# Side-chain substitutions in a minibinder against SufA

The target was the bacterial iron-sulfur cluster assembly protein SufA.

Target sequence: MDMHSGTFNPQDFAWQGLTLTPAAAIHIRELVAKQPGMVGVRLGVKQTGCAGFGYVLDSVSEPDKDDLLFEHDGAKLFVPLQAMPFIDGTEVDFVREGLNQIFKFHNPKAQNECGCGESFGV

Starting binder sequence: SLRAVRRVVREGRRELDRVDYEDNPFLTGIMIMLIMIRDLVKTGDIRKVRDSLDYRDRSFDVAFPDAAEKDKRRFKRIIRRLKEAAAQ

Computed backbone of the complex, before any changes:
Amino acid sequence: MDMHSGTFNPQDFAWQGLTLTPAAAIHIRELVAKQPGMVGVRLGVKQTGCAGFGYVLDSVSEPDKDDLLFEHDGAKLFVPLQAMPFIDGTEVDFVREGLNQIFKFHNPKAQNECGCGESFGV
Amino acid sequence: SLRAVRRVVREGRRELDRVDYEDNPFLTGIMIMLIMIRDLVKTGDIRKVRDSLDYRDRSFDVAFPDAAEKDKRRFKRIIRRLKEAAAQ
């Protein structure tokens, strides 16, 4: 009997995915409307020099081959595959804090709101 | 235990410091994981630590398909030690 052992195929792994609040989606669409060639934003992570990590949010004109796409309300959020273990499940928000309007990242895989959890420039 | 997890995190970070990890995306990813687990330990919630470890054990293979086999073995050893520490 040719029994295949129980198989975990990495291609069967299902990411939870990232979401945008309505406010974040509206703001991303406004950025895209103002910038020729821009199609959305890309969210990644980096190690910070203080033994922490931070979010990197960039504009996207040409998505990378390995980017995953999460689309909400006509707004496109790209995520590098290599970032997914750290930020899968993140909700991206756009809020007013004082005189500034900034992106916020609510990441279930990061417990604290260290200084690196605040919005980064797009 | 949380104390045991904290010790294994510290040991793993020291191990990576010996192997110039910063030009290697997979090893950098391991360091970021260790930083995130350290932060989860501070919450005092061992269940969050265990859930994070189980998630990382599966998701790294998918996110880093081109990682060198020696680096994958290092990751699996580190994650196993973290899981054992979290179970104690």

All structures and binding effects described here were predicted by computation, not measured in a laboratory.

## 1. F to L at position 64

The first mutant changed F to L at binder position 64, a loop residue that rested against target Q82. It was a far poorer predicted binder than the starting design, which remained the incumbent. No reliable bound structure emerged, possibly because leucine lacks the broad face of an aromatic ring.

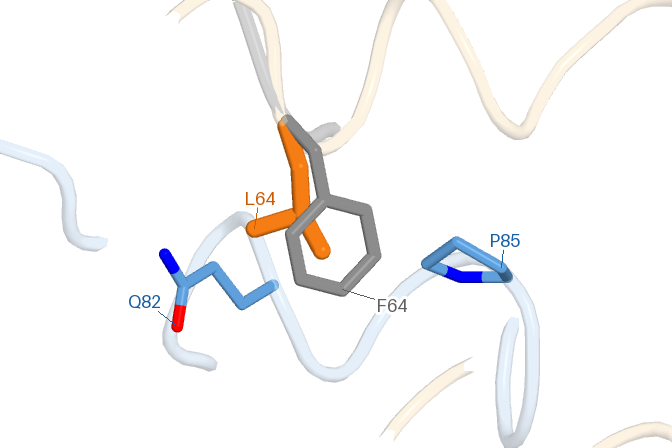
F to L at position 64, overlaid on the incumbent's pose, with the old side chain gray, the new one orange, and target Q82 and P85 blue. Each close-up shows one of several predicted models, with close polar atoms joined by dashes; only those that persist from model to model count as bonds in the text.

## 2. K to R at position 48, Y to L at position 55

Both substitutions lay in binder helix 3. K48 only grazed target Q111, while Y55 lay against target F13, W15, P85, D88 and K109 and hydrogen-bonded to D88. This mutant was expected to be a much weaker binder, and its placement was uncertain. Losing tyrosine's ring and hydroxyl seemed the likelier cause, though neither substitution was tested alone.

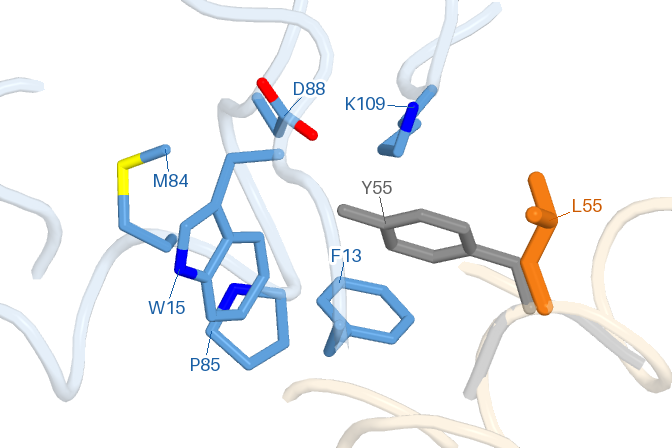
Y to L at position 55, overlaid on the incumbent's pose, near target F13, W15, P85, D88 and K109.

## 3. V to M at position 19

Methionine replaced binder V19, a loop residue with no consistent contact with SufA. The result was a far poorer predicted binder without a well-defined pose. The contacts did not explain this loss.

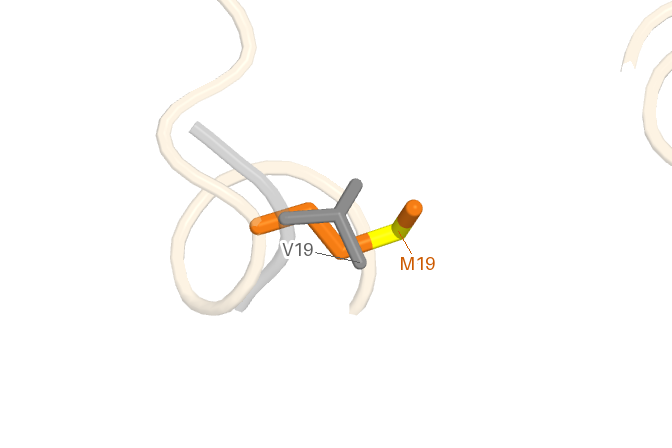
V to M at position 19, overlaid on the incumbent's pose, with no target residue close enough to draw.

## 4. M to W at position 36, V to F at position 62

Binder M36, in helix 2, nestled among target F53, F86, K109 and A110. Binder V62, in helix 3, met target P10, F13 and W15. With both enlarged, the mutant was expected to be a far weaker binder and could not be placed reliably. Either rigid ring may have crowded an already filled space.

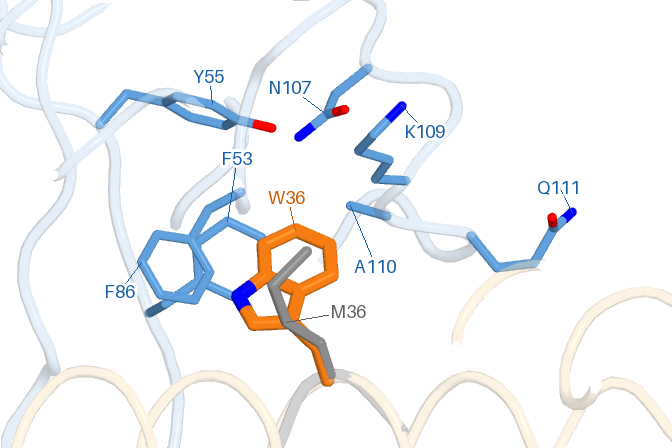
M to W at position 36, overlaid on the incumbent's pose, near target F53, F86, K109 and A110.

## 5. M to F at position 36, A to F at position 63

Phenylalanine replaced both binder M36, beside target F53 and F86, and binder A63, which touched target P85 from helix 3. A much poorer predicted binder resulted, with no dependable pose. Excess bulk was again plausible, but position 36 had changed only alongside other positions and could not be singled out.

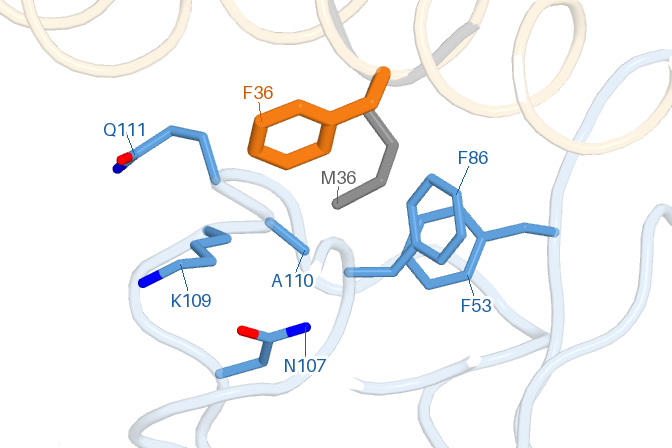
M to F at position 36, overlaid on the incumbent's pose, near target F53, F86, K109 and A110.

## 6. M to T at position 31, I to V at position 32

In binder helix 2, M31 brushed target Q47, and I32 pressed against target Q47 and F86. The mutant was expected to be a far weaker binder, and its bound arrangement was unresolved. Valine may have left a gap, or threonine, which suits helices less well than methionine, may have unsettled the backbone.

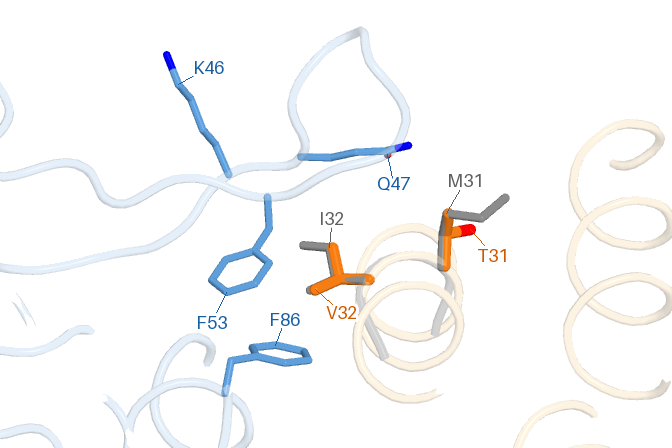
M to T at position 31 and I to V at position 32, overlaid on the incumbent's pose, near target K46, Q47, F53 and F86.

## 7. V to R at position 62

Arginine replaced binder V62, which sat against target P10, F13 and W15. This substitution alone made a far poorer predicted binder with no trustworthy pose. A long, charged side chain probably fitted badly against these largely nonpolar rings.

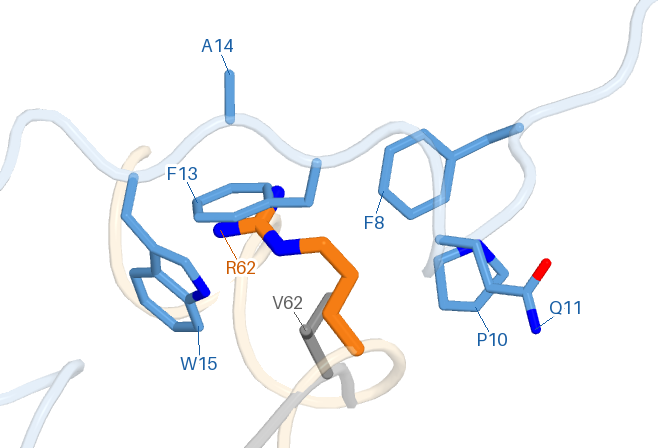
V to R at position 62, overlaid on the incumbent's pose, near target F8, P10, F13 and W15.

## 8. I to Y at position 32, R to F at position 58

Aromatic residues replaced binder I32, next to target Q47 and F86, and binder R58, which leaned on target F13 from helix 3. The mutant was expected to be a much weaker binder, and its contacts could not be assigned. Either ring might have been hard to accommodate.

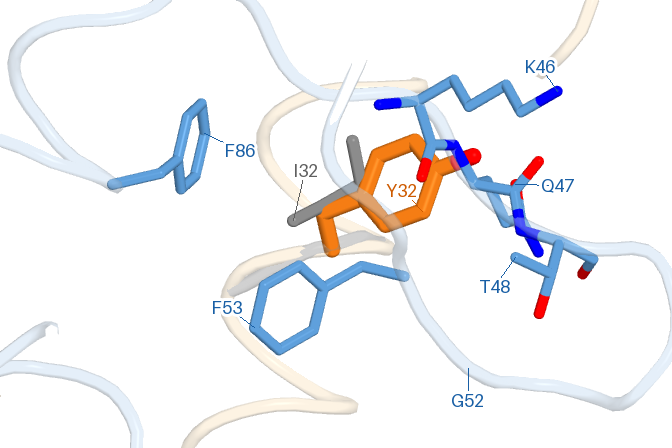
I to Y at position 32, overlaid on the incumbent's pose, near target Q47, G52, F53 and F86.

## 9. K to L at position 48, F to Y at position 64

Leucine replaced binder K48, at the fringe of target Q111, and tyrosine replaced binder F64, against target Q82. Together they gave a poorer predicted binder. Binder Y64 kept the Q82 contact and hydrogen-bonded to its backbone, while L48 had no regular partner. Elsewhere, binder Y21 gained packing against target Q47, and binder R56 a hydrogen bond to the backbone of target K109. These gains did not account for the decline, a reminder that added hydrogen bonds need not improve a design.

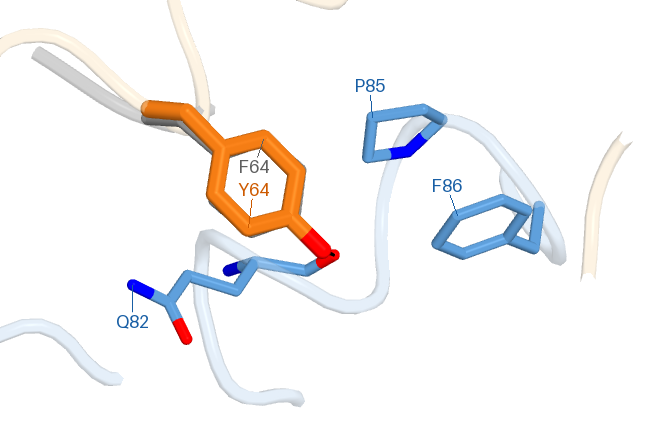
F to Y at position 64, near target Q82, P85 and F86.

## 10. I to A at position 32

Binder I32, which contacted target Q47 and F86, was trimmed to alanine. Compared with the incumbent, still the starting design, this was expected to be a far weaker binder. No convincing pose appeared, suggesting that a methyl group could not supply isoleucine's hydrophobic packing.

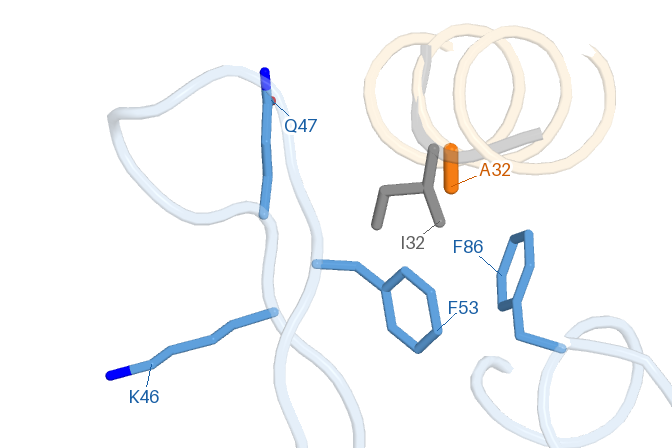
I to A at position 32, overlaid on the incumbent's pose, near target K46, Q47, F53 and F86.

## 11. M to Q at position 31, S to A at position 59

Binder M31 lightly touched target Q47, while binder S59, in helix 3, faced target F13, W15 and P85. The mutant was a better predicted binder and became the incumbent, carrying both substitutions forward.

Both new residues kept the old partners. Binder I32 gained contact with target F53, while target Q47 lost its hydrogen bond from binder Y21 and its packing with binder I35. Alanine favors helices and avoids burying a hydroxyl among nonpolar rings, a plausible benefit, although this mutant could not separate the two substitutions.

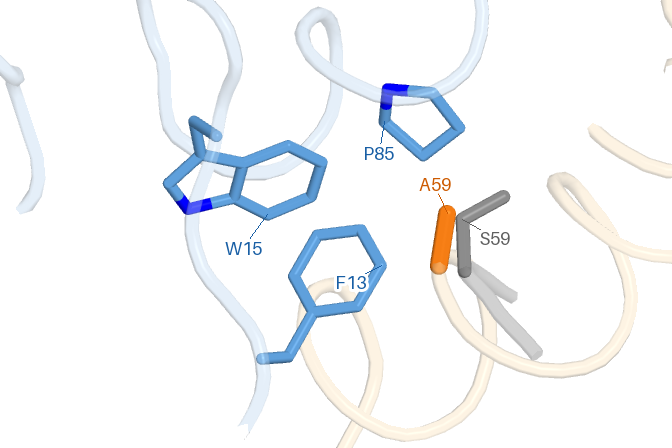
S to A at position 59, near target F13, W15 and P85.

## 12. R to M at position 13

Methionine replaced binder R13, in helix 1, which just reached target A51. The mutant was expected to be a weaker binder than the new incumbent. Binder M13 made no lasting target contact. So marginal a contact explained little, though removing a charge may have mattered.

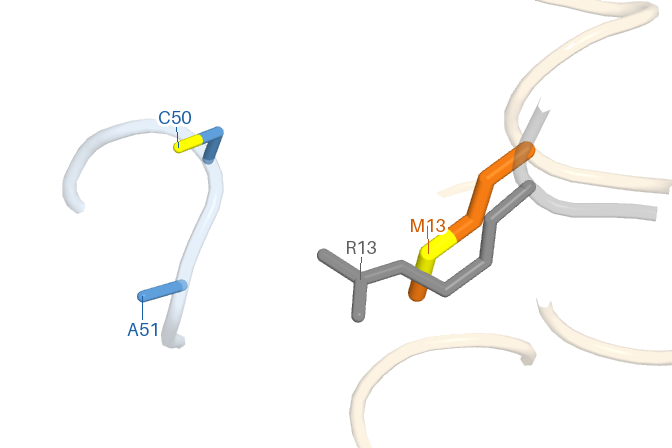
R to M at position 13, near target C50 and A51.

## 13. R to H at position 56

In the incumbent's helix 3, R56 hydrogen-bonded to the backbone of target P85 and K109. Histidine there produced a better predicted binder, which took over as incumbent.

Binder H56 settled against target F86. Binder D39 gained packing with target Q111 and a hydrogen bond to target N112, and binder Y55 exchanged its hydrogen bond to target D88 for one to the backbone of target P85. The compact ring may have suited its aromatic neighbor and let helices 2 and 3 seat more favorably.

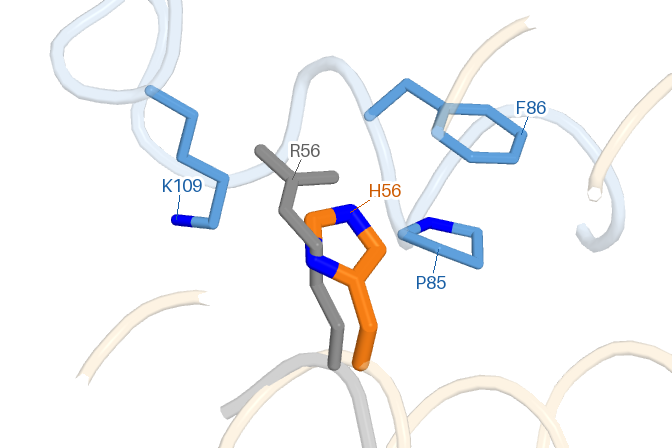
R to H at position 56, near target P85, F86 and K109.

## 14. Q to M at position 31

Binder Q31, which skimmed target Q47, reverted to methionine. The mutant was a comparable predicted binder, and the incumbent kept Q31. Methionine touched Q47 just as lightly. Binder Y21 gained contact with target Q47, while binder P25 and D39 lost packing against target Q82 and Q111, respectively. This neutral reversal pointed to S to A at position 59 as the likely source of mutant 11's gain.

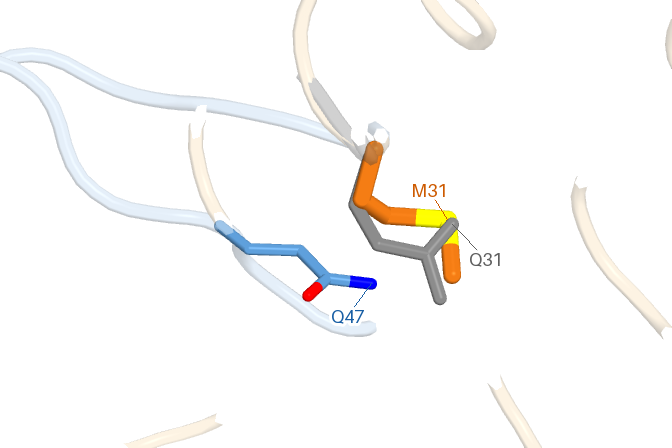
Q to M at position 31, near target Q47.

## 15. V to L at position 19

Leucine replaced binder V19, the loop residue without a consistent target partner. The mutant was expected to be about as strong a binder as the incumbent and was not kept. Binder L19 likewise made no stable contact, leaving unexplained why leucine was tolerated when methionine, in the starting design, was not.

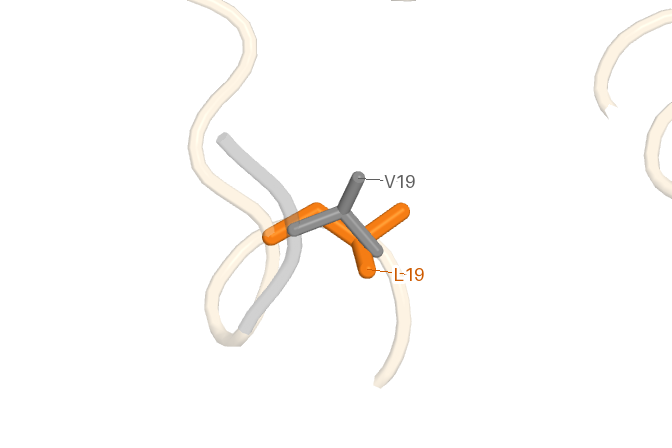
V to L at position 19, with no target residue close enough to draw.

## 16. R to Y at position 58

Tyrosine replaced binder R58, which in this incumbent lay along target F8 and F13. The outcome was a far poorer predicted binder of uncertain placement. Despite the aromatic neighbors, a broad, rigid ring may not have fitted where arginine could bend.

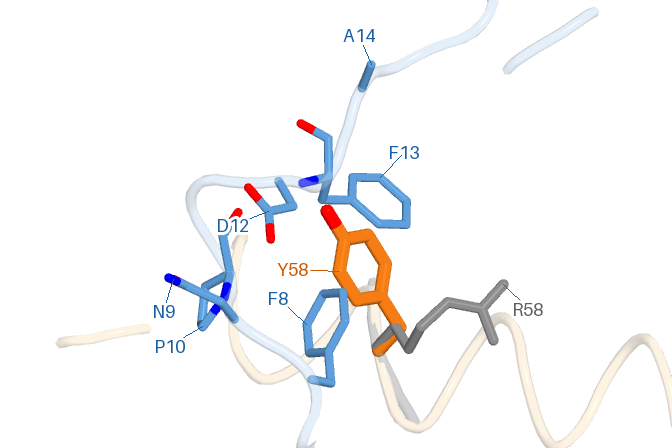
R to Y at position 58, overlaid on the incumbent's pose, near target F8, P10, D12 and F13.

## 17. R to L at position 58

Binder R58, against target F8 and F13, was changed to leucine. This was neither a clearly better nor a clearly poorer predicted binder, so arginine stayed. Binder L58 retained those partners and also reached target P10. Together with the tyrosine result, this suggested that aliphatic packing mattered more here than charge.

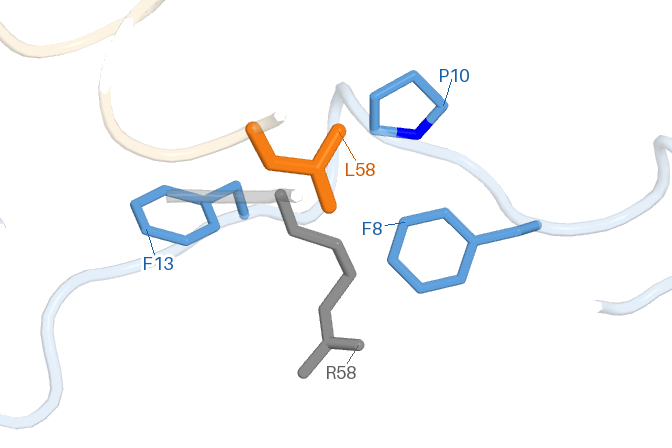
R to L at position 58, near target F8, P10 and F13.

## The final design

The best design was mutant 13, carrying M to Q at position 31, S to A at position 59 and R to H at position 56. It was expected to be a far stronger binder than the starting design, and its interface was modelled with confidence.

Final binder sequence: SLRAVRRVVREGRRELDRVDYEDNPFLTGIQIMLIMIRDLVKTGDIRKVRDSLDYHDRAFDVAFPDAAEKDKRRFKRIIRRLKEAAAQ

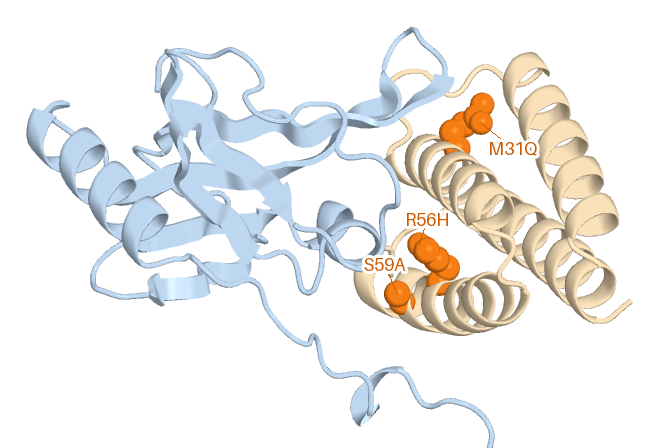
The final complex, with the target pale blue, the binder pale orange, and side chains that differ from the start as orange spheres.

## What SufA wants from a binder

The predictions favored an interface carried by binder helices 2 and 3. Against target F13, W15 and P85, they preferred small nonpolar residues, as in binder A59, V62 and A63, alongside binder Y55 with its ring and hydrogen-bonding hydroxyl. Around target F86, they favored histidine over arginine at binder position 56 and retained the hydrophobic I32, M36 and F60, the last never varied. Binder position 58 accepted arginine or leucine, and position 64 fared best in designs with phenylalanine against target Q82. Binder R38 and D39 supplied modelled hydrogen bonds to target A51 and N112, though their importance went untested.

The predictions argued against shrinking binder I32, or placing arginine at 62, tyrosine at 58 or leucine at 64. Larger rings at 32, 36, 62 and 63, and loss of Y55, were also disfavored, but only in paired substitutions. Methionine at binder position 13 or 19 lowered predicted binding too, so having little contact with the target did not make a position safe to change.